Client: The site mixes arginines and glutamates around an exposed leucine. How does a binder cover that greasy spot while satisfying charges of both signs?

Consultant: That is the problem posed by this DUF4440 domain-containing protein from Psychromicrobium lacuslunae. Nothing here rests on binding measurements; every structure and effect is predicted.

Client: The target is: MSAVVERFLSAFVSGTEAAQRAELLREVLLPEAIIVRTCGQQPAIYSVEEFIAPRIELLSSGRFENFREWLVSSQIEVFGDIAQAWCRYSKSWTEAGEEHLEHGMKTVHLIRTGDEWRISAMAWDDERSGLKIPDFQPRDPAIA

The starting nanobody, numbered sequentially, is: EVQLVESGGGLVQAGGSLRLSCVASGIDLSDDTLAWYRQPPGNERDWVATIEGDKINYADSVKGRFTVSRDNAKNTLYLQMNSLEPEDTATYYCWDDDQFIWGQGTLVTVSS

Folding the sequences together gives this model.
Amino acid sequence: MSAVVERFLSAFVSGTEAAQRAELLREVLLPEAIIVRTCGQQPAIYSVEEFIAPRIELLSSGRFENFREWLVSSQIEVFGDIAQAWCRYSKSWTEAGEEHLEHGMKTVHLIRTGDEWRISAMAWDDERSGLKIPDFQPRDPAIA
Amino acid sequence: EVQLVESGGGLVQAGGSLRLSCVASGIDLSDDTLAWYRQPPGNERDWVATIEGDKINYADSVKGRFTVSRDNAKNTLYLQMNSLEPEDTATYYCWDDDQFIWGQGTLVTVSS
């Protein structure tokens, strides 16, 4: 299960590879998956393609350099062909010559179809003023 | 319903100026991080500029020629484009970082 979430997060890269790496999202998401962004705003509910398209445009735009996301930790519960994951994740990039590091939480619902686990639903929220993940010690796997 | 609608595009000769507007409905822009992007014909969408609070950053290709501003009372983001070049020909989009939404775009054509 964590490998599915890690594969999902690995899809978010900046530059000319952004569109190609977005194919990973179609591999790990059920076609009917529901993705919800809150992030301090009214919930935005996306279909798979509604989720993917704006992220390709942003990540391939030249605004961001060295954009990455990775899984910091997860708590996974499984019963038969259903699972849930409560995930701490991080993302980093360079923008206008400045380095950025941000953290958040994802809740992920997974369904096993045949021999594969796929994401059926996900929601996420990110740290901001007034909302912090306590005692968070993220390690970028590429740096550690 | 949350929407961003761009306007002010058109045909202009090289060296000319245009002012683009992006009006929001369904949200208040005043605290949001906002950006302008452009898509040249047959190419990828390129970042132009971002405004976050009082901080404004520009892509190198537009520095000194383009100016971003916002009018919170009108819930509007602006792009003033001066000294336009044929390479500035594109569909221009506004983007709200906080809402994660695009506008519909407005076409700017710069003729030589």
């Amino acid at each position: 299960m964590s490998a599915v979430v890690e594969r999902f997060l690995s899809a978010f890269v900046s530059g000319t590879e952004a569109a190609q790496r977005a194919e990973l999202l179609r591999e790990v998401l059920l076609p009917e998956a529901i993705i919800v962004r809150t992030c301090g705003q009214q919930p935005a509910i996306y279909s798979v393609e509604e989720f993917i398209a704006p992220r390709i445009e942003l990540l391939s735009s030249g605004r961001f350099e060295n954009f990455r996301e990775w899984l910091v930790s997860s708590q996974i519960e499984v019963f038969g062909d259903i699972a849930q994951a409560w995930c701490r994740y991080s993302k980093s990039w360079t923008e206008a010559g400045e380095e950025h590091l941000e953290h958040g939480m994802k809740t992920v619902h997974l369904i096993r179809t045949g021999d594969e686990w796929r994401i059926s639903a996900m929601a996420w929220d990110d740290e901001r003023s007034g909302l912090k993940i306590p005692d968070f010690q993220p390690r970028d796997p590429a740096i550690a | 319903e949350v929407q961003l609608v761009e306007s002010g595009g058109g045909l202009v000769q090289a060296g000319g100026s245009l002012r683009l507007s992006c009006v929001a409905s369904g949200i208040d822009l005043s605290d949001d991080t906002l950006a302008w992007y452009r898509q040249p014909p047959g190419n990828e969408r390129d970042w132009v500029a971002t405004i976050e609070g009082d901080k404004i950053n520009y892509a190198d290709s537009v520095k000194g020629r383009f100016t971003v501003s916002r009018d919170n009372a009108k819930n509007t983001l602006y792009l003033q484009m001066n000294s336009l070049e044929p390479e500035d020909t594109a569909t221009y989009y506004c983007w709200d970082d906080d809402q994660f939404i695009w506008g519909q775009g407005t076409l700017v054509t710069v003729s030589s």

The first variant is N57H, D98K and F100I. In the binder's CDR2, N57 rests on target A96. In CDR3, D98's backbone hydrogen-bonds to target R37, and F100 lies against target R37, R55 and L58. What happens to binding?

Consultant: It is predicted to get much weaker, with no reliable pose. Lysine near the target's arginines may be repelled, though three simultaneous replacements obscure the cause. The start remains the baseline, our best design so far.

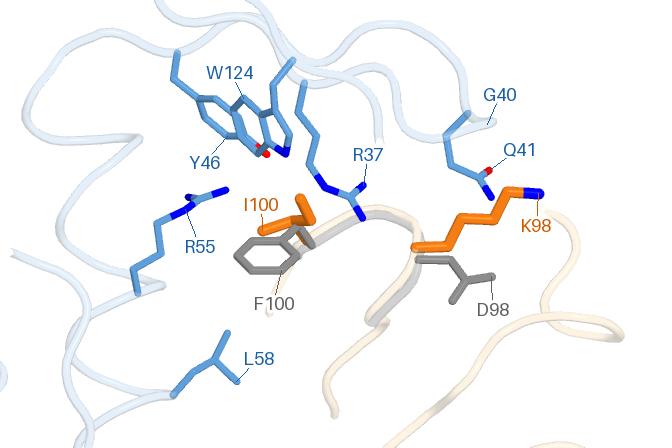
F100I and D98K with target R37, R55 and L58; old side chains are gray, new ones orange and target residues blue. Dashes in these pictures mark polar contacts in a single prediction; some don't hold up in repeat predictions, and the text doesn't count them.

Client: Take K55R, D98L and Q99T. Besides D98's backbone bond, this involves K55's salt bridge to target E98 and Q99's hydrogen bond to target Q41. Tighter, looser or the same?

Consultant: Far looser in the prediction, and the binder finds no convincing placement. Arginine keeps the charge, but threonine may be too short to reach target Q41.

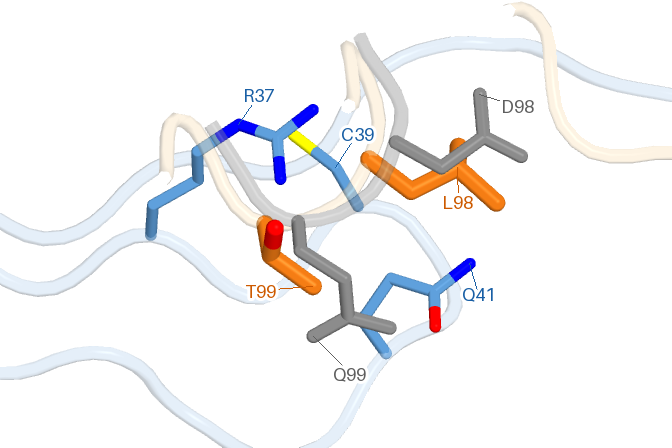
D98L and Q99T with target R37 and Q41.

Client: Consider D32S, K55L, Q99N and F100Y. D32, in CDR1, has no lasting contact; the others meet target E98, Q41 and the arginine-leucine patch, respectively. Gain, loss or neutral?

Consultant: A large predicted loss, without a dependable pose. Leucine cannot form a salt bridge and asparagine shortens the reach, so either could contribute.

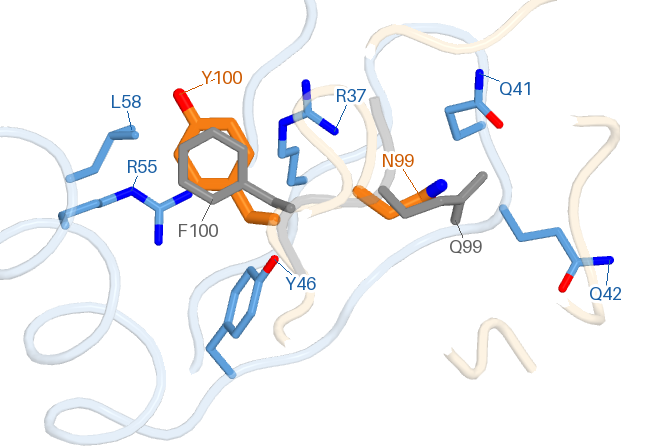
F100Y and Q99N with target Q41, R37 and R55.

Client: How does W95F, D98T and F100L compare with the baseline? In CDR3, W95 and F100 both cover target L58, while D98 bonds to target R37.

Consultant: It probably falls far short, and no trustworthy complex emerges. Shrinking both aromatic residues may leave the target's leucine poorly covered.

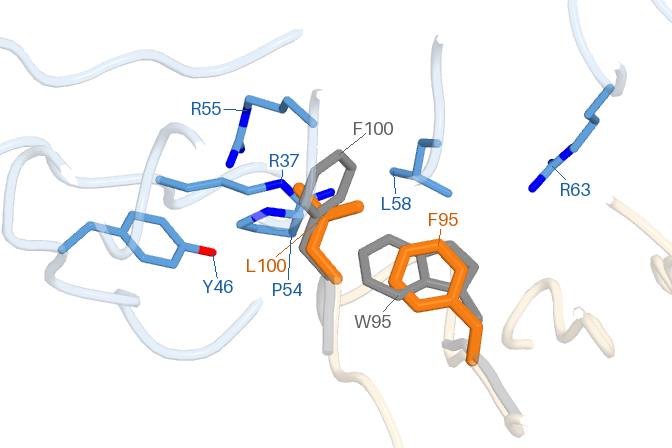
F100L and W95F with target L58 and R55.

Client: What if we go with D54E, D98N and F100E? D54, in CDR2, has no steady partner, D98 bonds to target R37, and F100 touches target R37, R55 and L58.

Consultant: Predicted binding improves, and all three replacements enter the baseline. E100 still leans on target R37 and now forms salt bridges with both R37 and R55. N98 keeps the backbone bond, while E54 stays unengaged. Pairing two arginines with a carboxylate plausibly outweighs the lost leucine contact, though no variant isolates that effect.

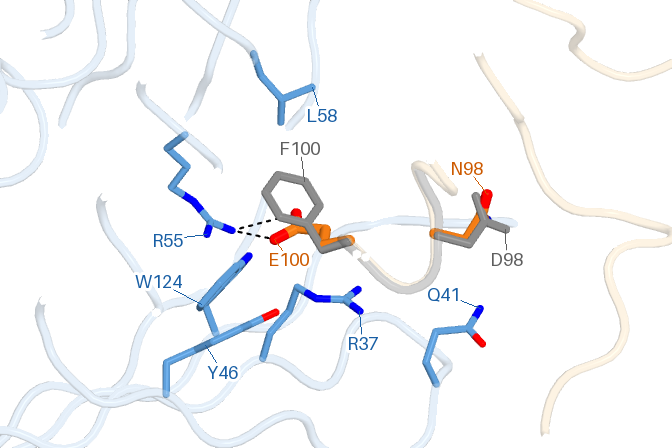
F100E and D98N with target R37, R55 and L58.

Client: Give a verdict on T50I, N98T, Q99L and E100V. T50, in CDR2, grazes target R63 and E95; the CDR3 trio holds target R37, Q41 and R55.

Consultant: Much looser, by prediction, with no credible pose. Valine and leucine cannot supply the salt bridges and side-chain hydrogen bond that this polar patch appears to favor.

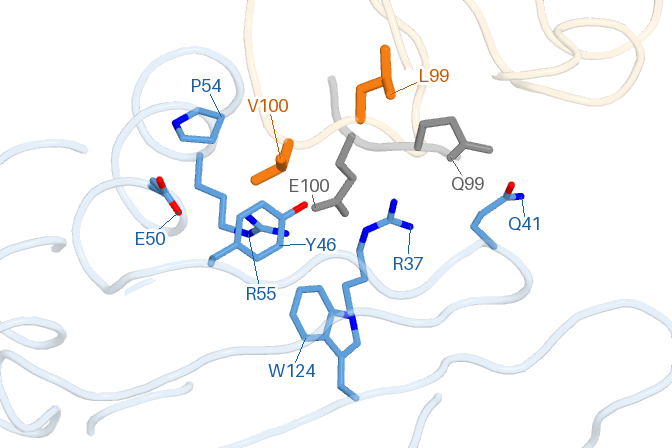
E100V and Q99L with target R37, R55 and Q41.

Client: How would you label L29I, I56P and N57M? L29 in CDR1 and I56 in CDR2 make no regular target contact, and N57 rests on target A96.

Consultant: A large computed loss, leaving the placement uncertain. The contacts don't explain it. Proline removes a backbone hydrogen-bond donor and might distort CDR2.

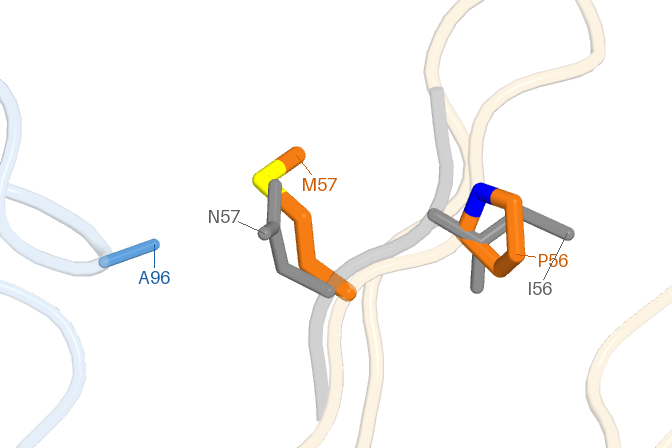
N57M and I56P with target A96.

Client: Evaluate L29I, E52K, N57M and D97N. L29 and CDR2's E52 lack steady partners, N57 touches target A96, and CDR3's D97 forms a salt bridge with target R63.

Consultant: It probably outperforms the baseline, and all four are carried forward. K52 forms a salt bridge with target E102, M57 lies across target E95 and A96, and N97 hydrogen-bonds to target R63. I29 remains unengaged.

Elsewhere, T50 gains a hydrogen bond to target E95, K55 nestles against target E98, and framework W47 reaches target G62, while W95 loses touch with target P54. Turning a negative charge positive plausibly suits this acidic patch, but the credit is shared. Since L29I and N57M appear here too, suspicion for the previous result shifts toward the proline.

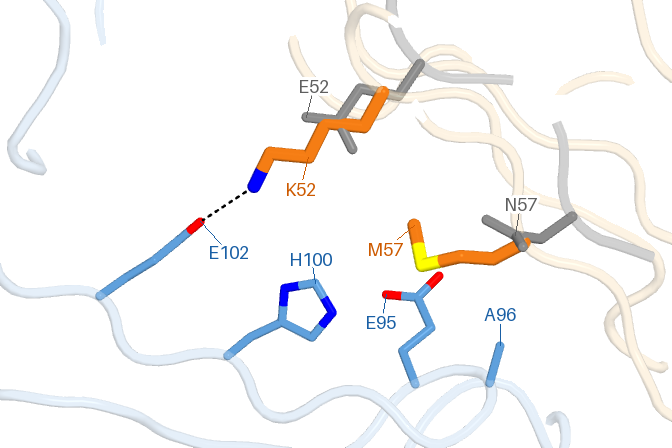
N57M and E52K with target E95, A96 and E102.

Client: What happens with T50V, K55S, M57V and E100K? The three CDR2 residues engage target E95, E98 and A96. E100 pairs with target R37 and R55, and in this baseline also hydrogen-bonds to target Y46.

Consultant: Modelled binding gets much weaker, and the nanobody docks differently. K100 pairs with target E65, V50 touches target S61, V57 touches target E57, and S55 has no steady partner. Reversing the charge facing the arginines while removing CDR2's polar links likely undermines the original arrangement.

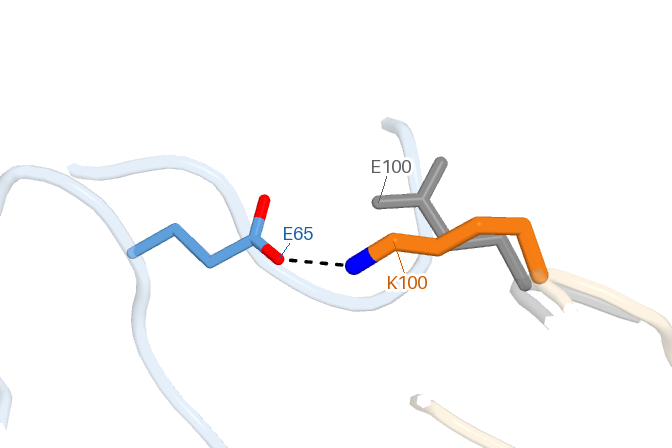
E100K with target E65.

Client: Tighter, looser or the same for T50I, Y58S and N97G? T50 hydrogen-bonds to target E95, CDR2's Y58 only brushes target A96, and N97 hydrogen-bonds to target R63.

Consultant: Predicted to be far looser, with no settled pose. Neither isoleucine nor glycine can make those side-chain hydrogen bonds, and glycine may also make CDR3 floppier.

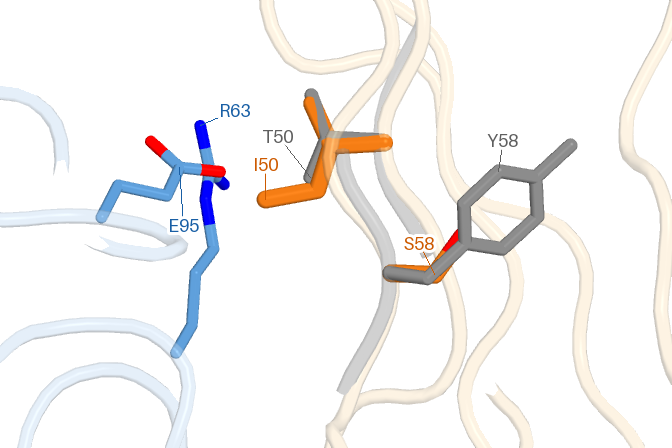
T50I and Y58S with target R63 and E95.

Client: Gain, loss or neutral for T50V, Y58R and W95F? The old residues bond to target E95, skim target A96 and cover target L58, respectively.

Consultant: A large predicted loss, with no reliable docking. Valine has threonine's shape but lacks its hydroxyl, which may matter beside a glutamate. The smaller ring at binder position 95 could also cost packing.

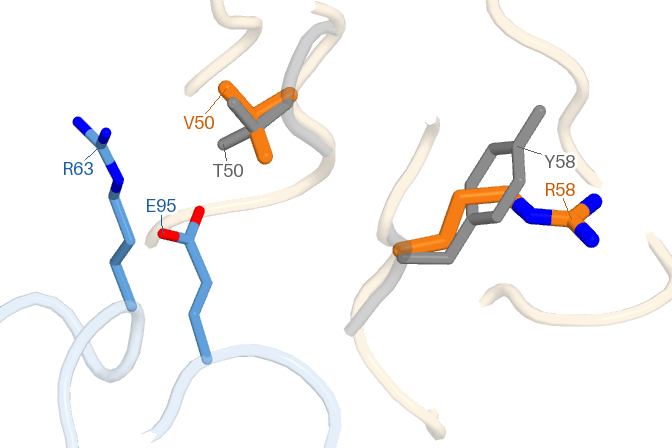
T50V and Y58R with target R63 and E95.

Client: Weigh Y58N, N98H, Q99N and E100R against the baseline. Y58 grazes target A96, N98 bonds to target R37, Q99 to target Q41, and E100 to target R37, R55 and Y46.

Consultant: It probably underperforms, and the pose changes. R100 pairs with target E65, while the other three new residues make no lasting contact. As with lysine, a positive charge here seems to favor an acidic partner over the target's arginines.

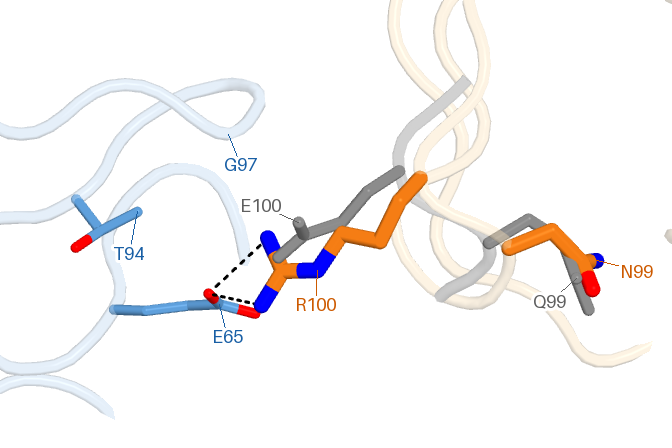
E100R and Q99N with target E65, T94 and G97.

Client: Suppose we use T50A, Y58I, N98L and E100D. T50 bonds to target E95, Y58 skims target A96, N98 holds target R37, and E100 bridges target R37 and R55. What happens?

Consultant: Binding is expected to weaken sharply, and no convincing complex forms in the prediction. Aspartate keeps the charge but is one carbon shorter, so it may not reach both arginines. Alanine also removes the hydroxyl facing target E95.

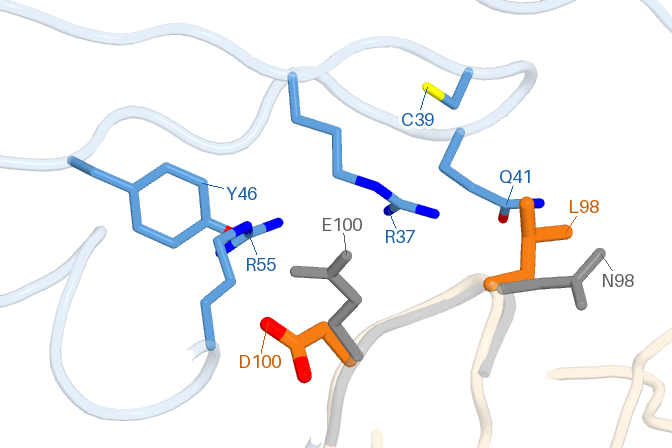
E100D and N98L with target R37, R55 and Y46.

Client: Your verdict on Y58Q, N97L, N98V and E100D? Y58 lies lightly against target A96, N97 bonds to target R63, and N98 and E100 share target R37.

Consultant: Much looser as modelled, without a dependable placement. Aspartate's reach is again suspect, but leucine also offers target R63 no hydrogen bond, so the blame cannot be assigned.

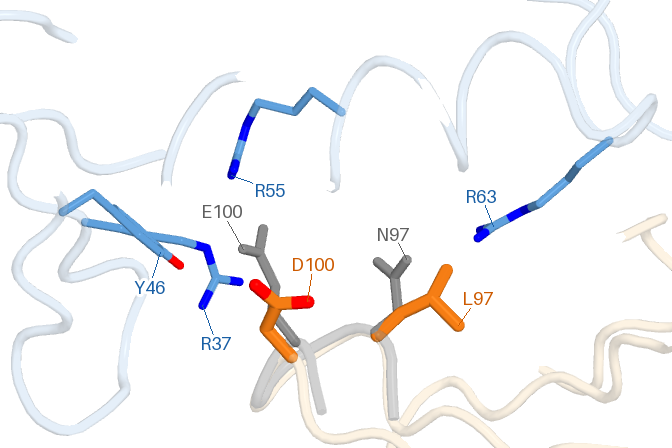
E100D and N97L with target R37, R55 and R63.

Client: Label T33N, T50S and N97S. T33, in CDR1, just brushes target R63, while T50 and N97 hydrogen-bond to target E95 and R63, respectively.

Consultant: A large computed loss. N33 has no steady contact, S50 only grazes target R63 and E95, and S97 only grazes target R37 and R63. Packing also fades between framework R45 and target E57, K55 and target E98, and Q99 and target Q41. Polarity alone seems insufficient; side-chain shape and reach probably matter too.

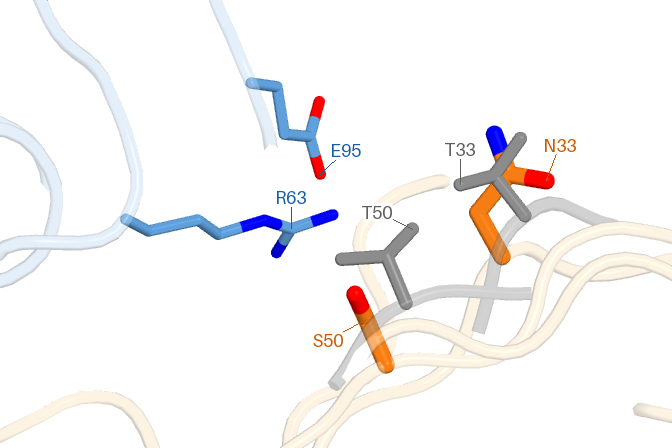
T50S and T33N with target R63 and E95.

Client: How does K52T, Y58I, N97D and E100P compare? K52 pairs with target E102, Y58 skims target A96, N97 bonds to target R63, and E100 pairs with target R37 and R55.

Consultant: It probably does far worse, with no trustworthy pose. Both replaced charges lose their ability to form salt bridges, and proline may bend CDR3. Aspartate at binder position 97 was compatible with the starting pose, so it is a weaker suspect.

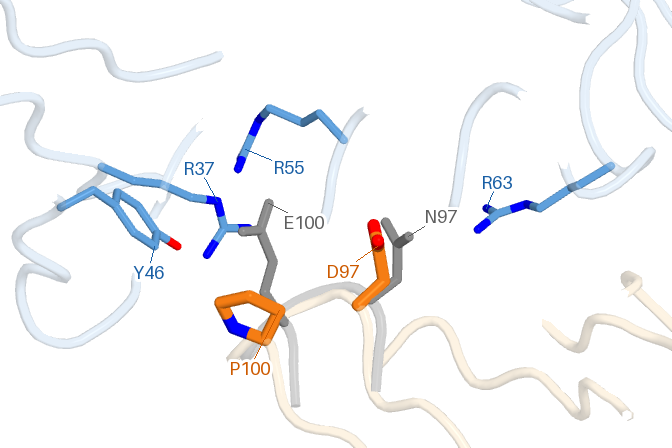
E100P and N97D with target R37, R55 and R63.

Client: Which design is best overall?

Consultant: The one carrying L29I, E52K, D54E, N57M, D97N, D98N and F100E. It is predicted to bind far better than the start, with moderate confidence in its interface.

Its sequence is: EVQLVESGGGLVQAGGSLRLSCVASGIDISDDTLAWYRQPPGNERDWVATIKGEKIMYADSVKGRFTVSRDNAKNTLYLQMNSLEPEDTATYYCWDNNQEIWGQGTLVTVSS

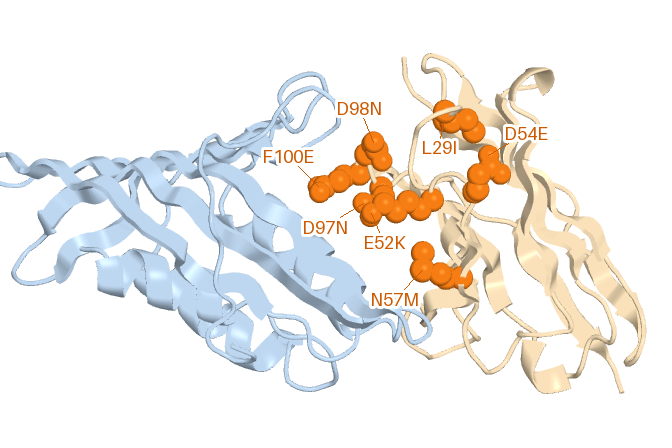
The final complex, with the target pale blue, the binder pale orange and side chains that differ from the start as orange spheres.

Client: What does this target want from a binder?

Consultant: The predictions favor matching charges patch by patch. In CDR3, that means glutamate at 100 for target R37 and R55, glutamine at 99 for target Q41, and asparagine at 97 for target R63, with the backbone at 98 holding target R37. In CDR2, they favor lysines at 52 and 55 for target E102 and E98, threonine at 50 for target E95, and methionine at 57 over target E95 and A96.

Binder W95 and framework Y37 and W102 cover target L58. The framework also contributes R45's salt bridge to target E57 and W47's backbone bond to target S61.

The predictions disfavor positive charge at binder position 100, shorter or nonpolar substitutes for the hydrogen-bonding side chains, smaller rings over the leucine, and prolines in these loops. Because replacements always come in groups, each individual preference remains an inference.